Designing a minibinder for an acyl-CoA thioesterase

The target is an acyl-CoA thioesterase from Ignavibacteria, or possibly one domain of it. Enzymes of this kind split acyl-CoA into a free acid and coenzyme A.

Target sequence: MFTKLVSINFFDTDAAGVLFFGNLFRLAHSAYEEFMSNGNFIRNYFLDNEFAIPIVHTEANYLKPILPSTQLKVELTVEELKESSFALEYFFVNENHAILAKAKTVHVFVSKKEWKKTPIPADVKSYLMKHVS

Starting binder, 87 residues long: GRFLLLTVPIEKYRDGRFIGSQVISMDLNSEMIKKMIREVLNIDVDKLSKEELREKFFAYFKKQLAKSPYDVKFSVKIEDDPEARKQ

Computed backbone of the complex, before any changes:
């Protein structure tokens, strides 16, 4: 399980300063980028000329309001791991360990040359397997 | 109270090509969430019919999704929350 502390900037938030609808995905994406950076892969897949990892599906489930003063932690796991794709699950947890929201992202490895699915590289797959829930 | 689930499926396109999907859902059972929606969105979950709720949430998401750099197709569903029937 990968964990990230997040700060919420309510001056940019949707409707009346409550974290609402759009900001959850921004927080999830920030956690995803840090999670992948912790893999210390030889290739930087965010800037790679041969491969890309597009996000093809996202979900957000809002269970409780996330208020401006809330200290928040993102707990990230690999929900599913396939040959060319993986799904990440995110739990947004307050200081009392209550889950305020959940998110999911589905990622696909593709070659940039042909824009076709490719197998997940072995180093990435090995890293992802360590975080399967 | 009422036990309703808001679901908003969204499809994203660029130049006619499908590039991805997104689903947003919200459990409308919590008094705190209903209070927030009333105060922030001026939508009274407890006083409106499902059709009125659908119309008001559709207007809200239409406005928010107009800011998207993608062409989007979306709908709004207001349904009885099946999880609330489990106690």

The site has three parts: a strand from V56 to Y62, the loop after it from L63 to L67, and a greasy helical patch that includes V18, F20, F21 and F25. The binder's second strand pairs with the target strand through backbone hydrogen bonds, while its two helices reach the loop and the patch.

Nothing here rests on binding measurements; every structure and effect is predicted. Each trial edits the best design so far and is compared with it.

Q: Is S25->R, on the binder's pairing strand, tolerated without loss of affinity?

A: Yes, and predicted affinity even improves. The serine hydrogen bonds to target N61. Arginine lies against N61 instead, keeps the backbone bonds to target A60 and Y62, and adds a salt bridge to target E59. That charge pairing probably explains the gain, and the edit is carried forward.

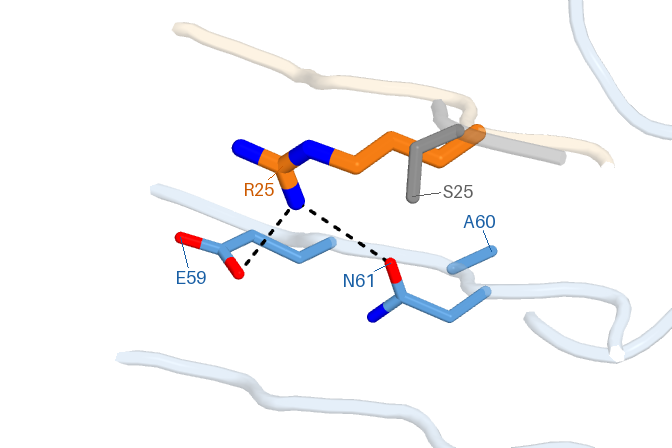
S25->R beside target E59, A60 and N61, with the old side chain gray, the new one orange and target residues blue. The close-ups each come from a single predicted structure, whose polar contacts are dashed; the text goes by what most predictions agree on, which may be fewer bonds.

Q: Does Q22->I, on the same strand, raise, lower or preserve binding?

A: It lowers predicted binding sharply. The glutamine rests against target F25, which might seem to invite a hydrophobic replacement. With isoleucine, however, the binder cannot be placed reliably, so there are no trustworthy contacts to explain the loss.

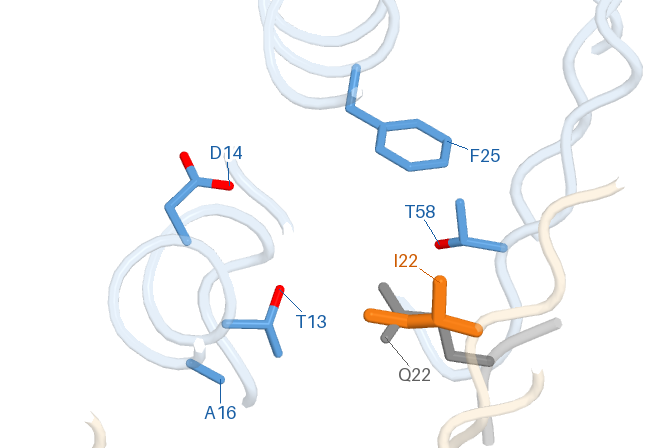
Q22->I with target D14, A16, F25 and T58.

Q: Briefly, what do Q22->E and R25->S together do to binding?

A: They are predicted to impair it. Glutamate touches target F25 as glutamine does, while the restored serine hydrogen bonds to target A60 and N61 but gives up the salt bridge to E59. That loss is a likely cause, though the new negative charge may contribute.

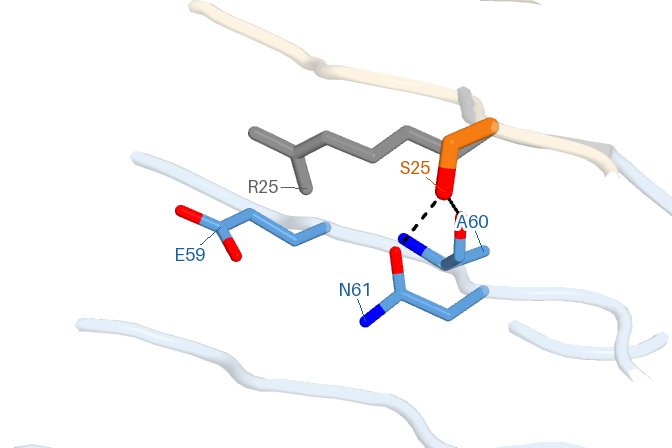
R25->S with target E59, A60 and N61.

Q: True or false: L65->N, in the binder's second helix, would favor binding.

A: False; predicted binding is about the same. Neither the greasy leucine nor the polar asparagine makes lasting contact with the target. The best design so far keeps L65.

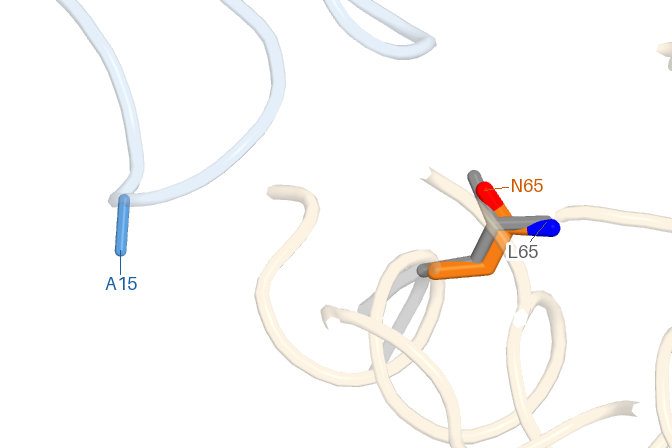
L65->N near target A15.

Q: Does binding survive M36->E and L65->F, one in each helix, intact?

A: No, it is predicted to weaken. Binder M36 leans on target F20, and glutamate loses that contact, while position 65 stays clear of the target. A charge is a poor partner for an aromatic face, which makes M36->E the likelier culprit, but the trial cannot separate the two.

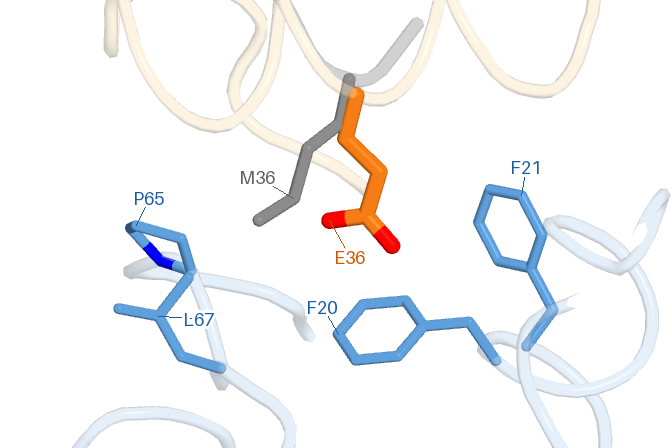
M36->E with target F20, F21, P65 and L67.

Q: Should we worry about M26->W on the pairing strand?

A: No, it leaves predicted binding roughly alone. Methionine nestles against target F21 and Y62, whereas tryptophan keeps Y62 and trades F21 for L19. One hydrophobic contact seems to stand in for another, and methionine stays.

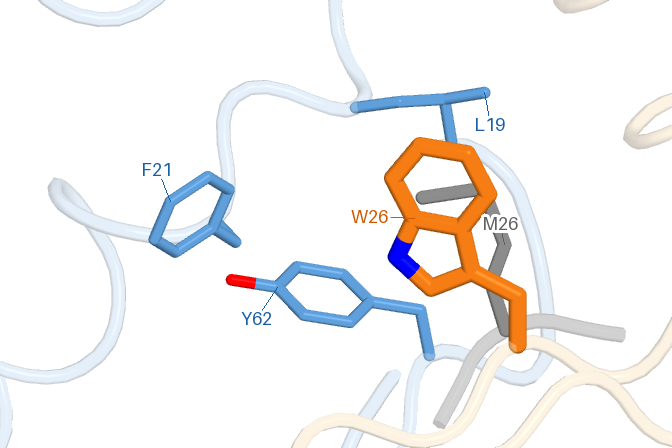
M26->W with target L19, F21 and Y62.

Q: Are the strand edits Q22->W and I24->L tolerated without loss of affinity?

A: No, predicted affinity falls. Tryptophan keeps target F25 and adds T58, while leucine holds target Y62 but shifts from F25 to F21. Nearby, binder V23 gains target H57 and binder M26 loses target F21. The new shapes may fit the aromatic patch less well, though neither edit can be singled out.

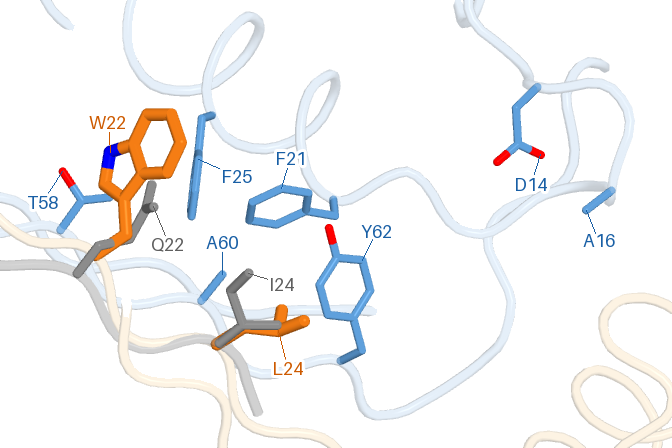
Q22->W and I24->L with target F21, F25, T58 and Y62.

Q: Do R25->Y and D27->I, also on the strand, raise, lower or preserve binding?

A: They lower it in the prediction. The backbone bonds hold, and isoleucine adds a contact with target L63 that aspartate lacks. Tyrosine lies across target E59 and N61 but has no charge for a salt bridge. Losing that bridge may outweigh whatever isoleucine offers.

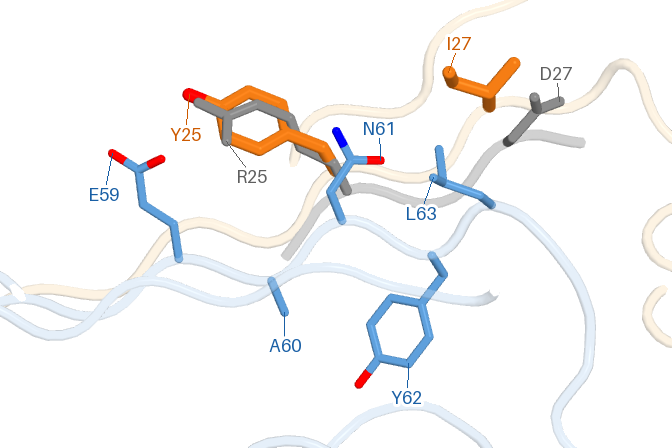
R25->Y and D27->I along target E59 through L63.

Q: Briefly, what does V23->N, in the middle of the strand, mean for binding?

A: It impairs predicted binding. Both residues make backbone bonds to target T58 and A60, but the neighbors change. Binder I24 loses target F25 and binder R25 loses its salt bridge, although binder M26 picks up target F20. Valine favors strands more than asparagine does, so it may help hold those neighbors in position.

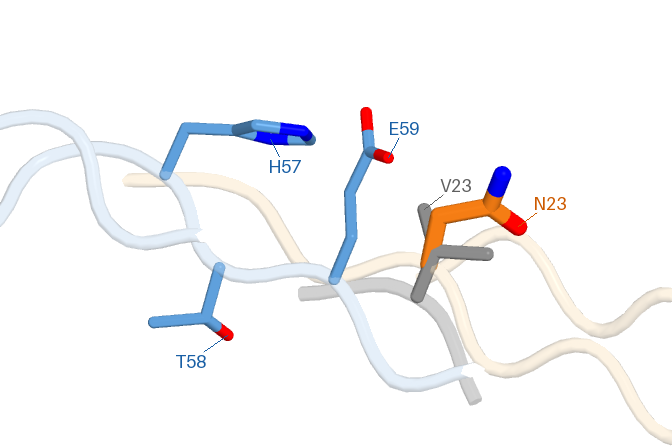
V23->N opposite target H57, T58 and E59.

Q: True or false: I37->L, in the first helix, would favor binding.

A: False; the prediction hardly moves. Neither side chain holds a contact with the target. Binder I24 slips off target F25 at no evident cost, and the edit is not kept.

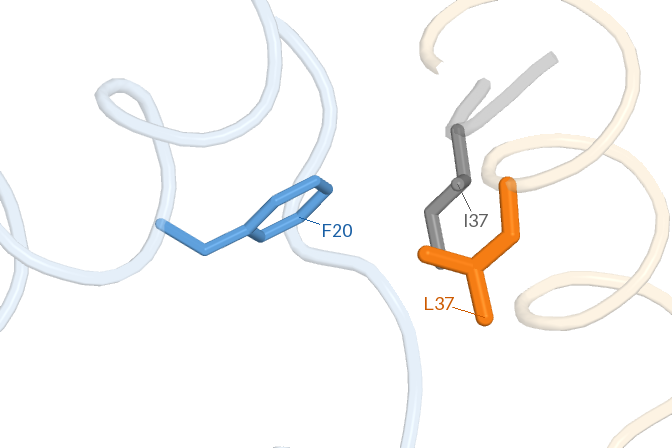
I37->L near target F20.

Q: Does binding survive S21->N, at one end of the paired stretch, intact?

A: No, modelled binding weakens. Serine makes backbone bonds to target V56 and T58 and hydrogen bonds to H57. Asparagine keeps all of that and also presses against H57. With no bond lost, the cause is uncertain, but the larger side chain may be crowded.

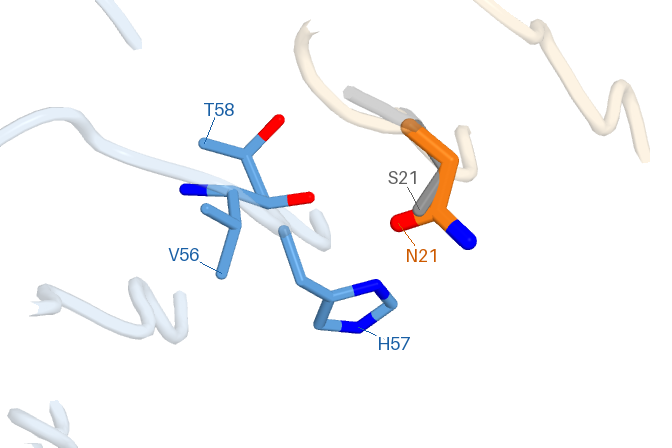
S21->N with target V56, H57 and T58.

Q: Is S21->Q anything to worry about?

A: Yes, binding is predicted to be far worse. In place of serine's bonds to target V56, H57 and T58, the longer glutamine yields no dependable binding position. That fits a shortage of room, without demonstrating it.

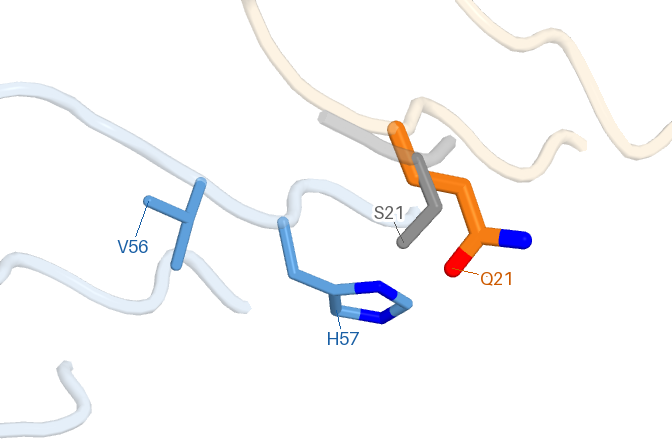
S21->Q with target V56 and H57.

Q: Is D27->F, at the other end of the paired stretch, tolerated without loss of affinity?

A: Yes, and computed affinity improves. Phenylalanine keeps the backbone bonding to target Y62 and settles against target L63, plausibly a better partner for a ring than for a charge. Binder L6, M26 and M32 also gain target F21, F20 and L67, respectively, while binder I33 loses target K64. Isoleucine reached L63 too, but R25->Y may have masked any benefit. The edit joins the best design so far.

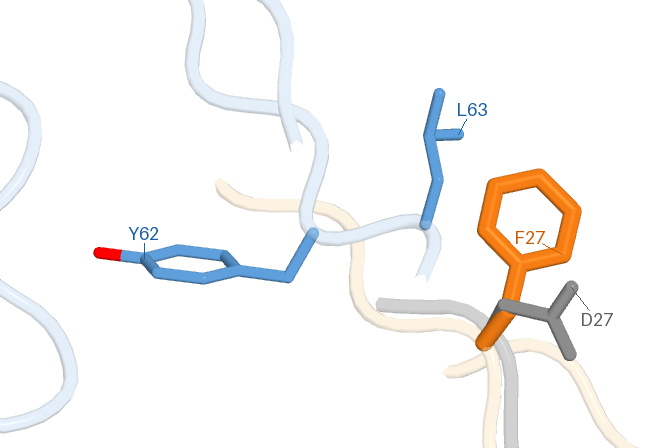
D27->F with target Y62 and L63.

Q: Do Q22->S on the strand and K35->Y in the first helix raise, lower or preserve binding?

A: They raise predicted binding, and both are carried forward. Serine gives up glutamine's contact with target F25 and hydrogen bonds to target T58. Neither lysine nor tyrosine at 35 touches the target consistently in this trial. A small polar residue may suit position 22, given how isoleucine, glutamate and tryptophan fared, but the credit belongs to the pair.

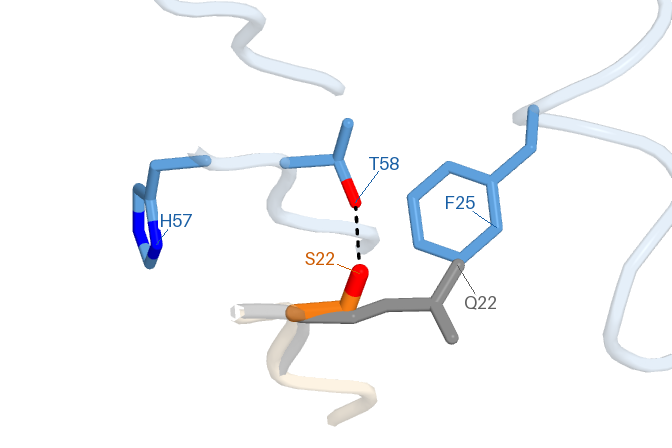
Q22->S with target F25, H57 and T58.

Q: Briefly, how does S21->L affect binding?

A: It severely impairs predicted binding. Leucine keeps the backbone bonds to target V56 and T58, but only rests against H57 where serine hydrogen bonds to it. Extra bulk and lost polarity probably both count.

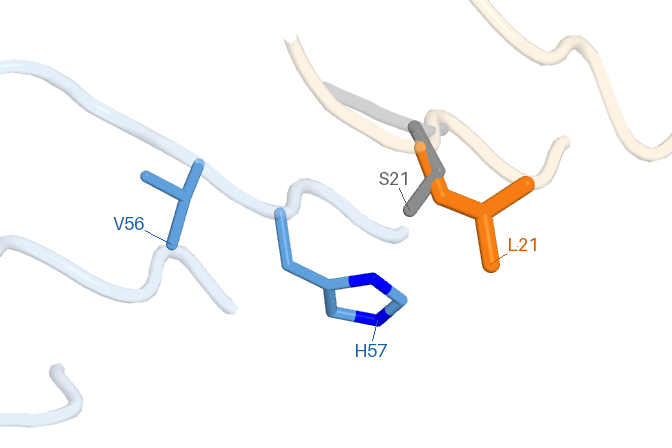
S21->L with target V56 and H57.

Q: True or false: S30->L, early in the first helix, would favor binding.

A: False; it is predicted to disfavor binding strongly. Serine sits against target P65, whereas leucine finds no stable partner and the binder shifts. Binder L6 and L41 lose target F21, and binder M32 loses target L67. The small serine may be what lets the helix sit properly by the loop.

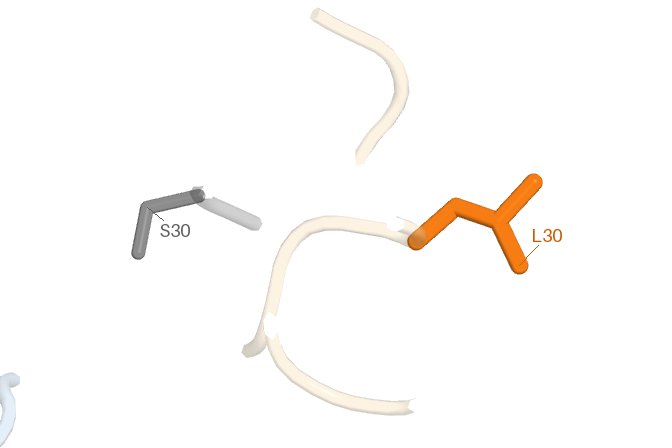
S30->L, with the old binder laid onto the new pose and no target residue close enough to draw.

Q: Does binding survive I37->S, in the same helix, intact?

A: Yes, and it is predicted to improve, so the edit is kept. Neither residue engages the target directly. Binder E31 gains target P65, and binder M32 gains target Y62 and K64 while losing L67. Binder L6 and M36 let go of target F21 and F20. A smaller side chain may let the helix resettle in a way the similarly sized leucine does not, though the contacts leave the gain largely unexplained.

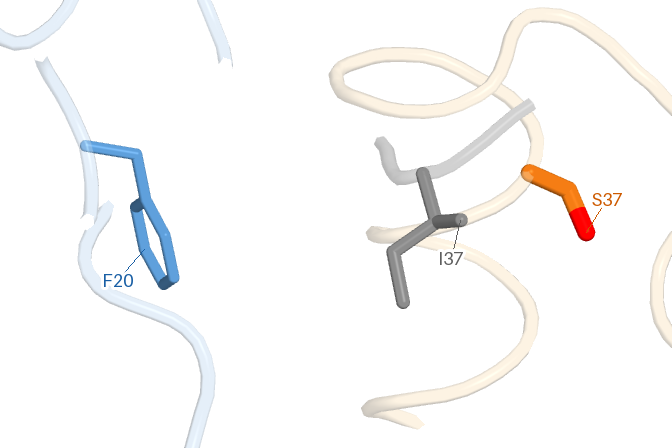
I37->S near target F20.

Q: Should we worry about N29->G, in the loop between the strand and the first helix?

A: Yes, predicted binding becomes far worse. Asparagine only grazes target L63, and glycine gains backbone bonding to target Y62, but the whole binder shifts. Binder S21 loses its bonds to target V56 and H57. New contacts from binder K12, I19 and S22 to target I55, W115 and V56 apparently fail to compensate. Glycine's flexibility may loosen a loop that positions the strand.

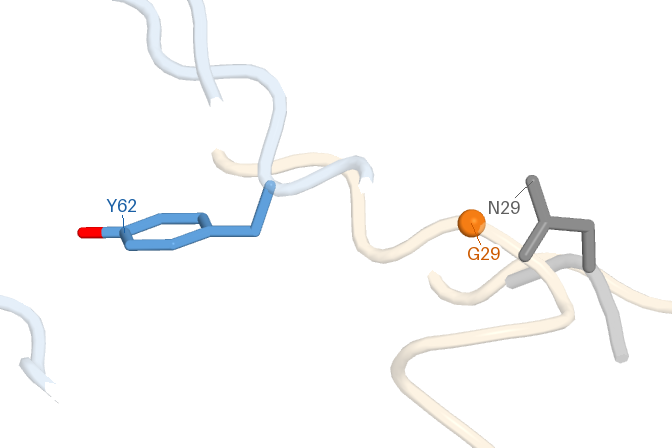
N29->G beside target Y62, with the old binder laid onto the new pose.

Q: Is S21->Q tolerated without loss of affinity on the best design so far, which has changed since that edit was tried?

A: No, predicted affinity drops, though less steeply than before. Glutamine keeps the backbone pairing but replaces serine's hydrogen bonds to target H57 with simple contact. Binder Y60 loses its bonds to the backbone of target G17 and V18, and binder Q64 loses V18, while binder S22 and Y35 gain target F25 and V18. Again, a larger residue seems to fit poorly beside H57.

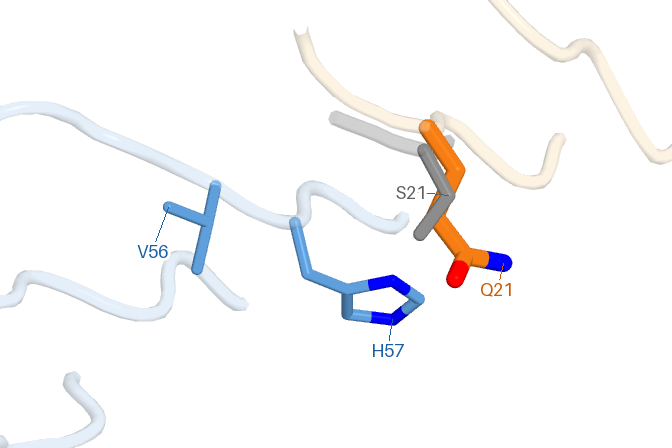
S21->Q with target V56 and H57.

The best design overall carries Q22->S, S25->R, D27->F, K35->Y and I37->S. It is predicted to bind far better than the start, with a confidently modelled interface.

Final sequence: GRFLLLTVPIEKYRDGRFIGSSVIRMFLNSEMIKYMSREVLNIDVDKLSKEELREKFFAYFKKQLAKSPYDVKFSVKIEDDPEARKQ

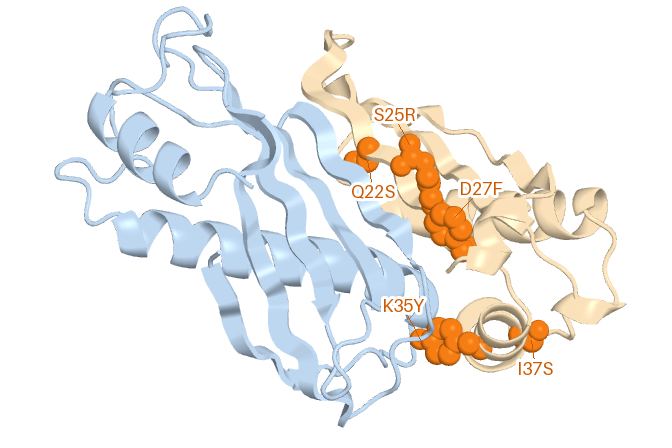
The final complex, with the target pale blue, the binder pale orange and side chains that differ from the start as orange spheres.

For this target, the predictions favor a binder strand, positions 21 to 27, paired with target V56 through Y62. They favor serine at 21 beside target H57, strand-friendly valine at 23, arginine at 25 for target E59, and phenylalanine at 27 against target L63. Hydrophobic residues at binder 24 and 26 cover the aromatic surface of target F20, F21, F25 and Y62.

Serine at binder 22 bonds to target T58, and tyrosine at 35 reaches target F20, P65 and L67 in the final model, though these two are only supported as a pair. Binder E31 and M32 also meet the target loop, while binder Y60, F61 and Q64 hold the patch around target G17, V18 and F21. Serine is favored at binder 37, apparently for indirect reasons.

The predictions argue against larger residues at binder 21, isoleucine at 22, asparagine at 23, glycine at 29 and leucine at 30. Less certainly, they also discourage removing the positive charge at 25 or putting a negative one at 36.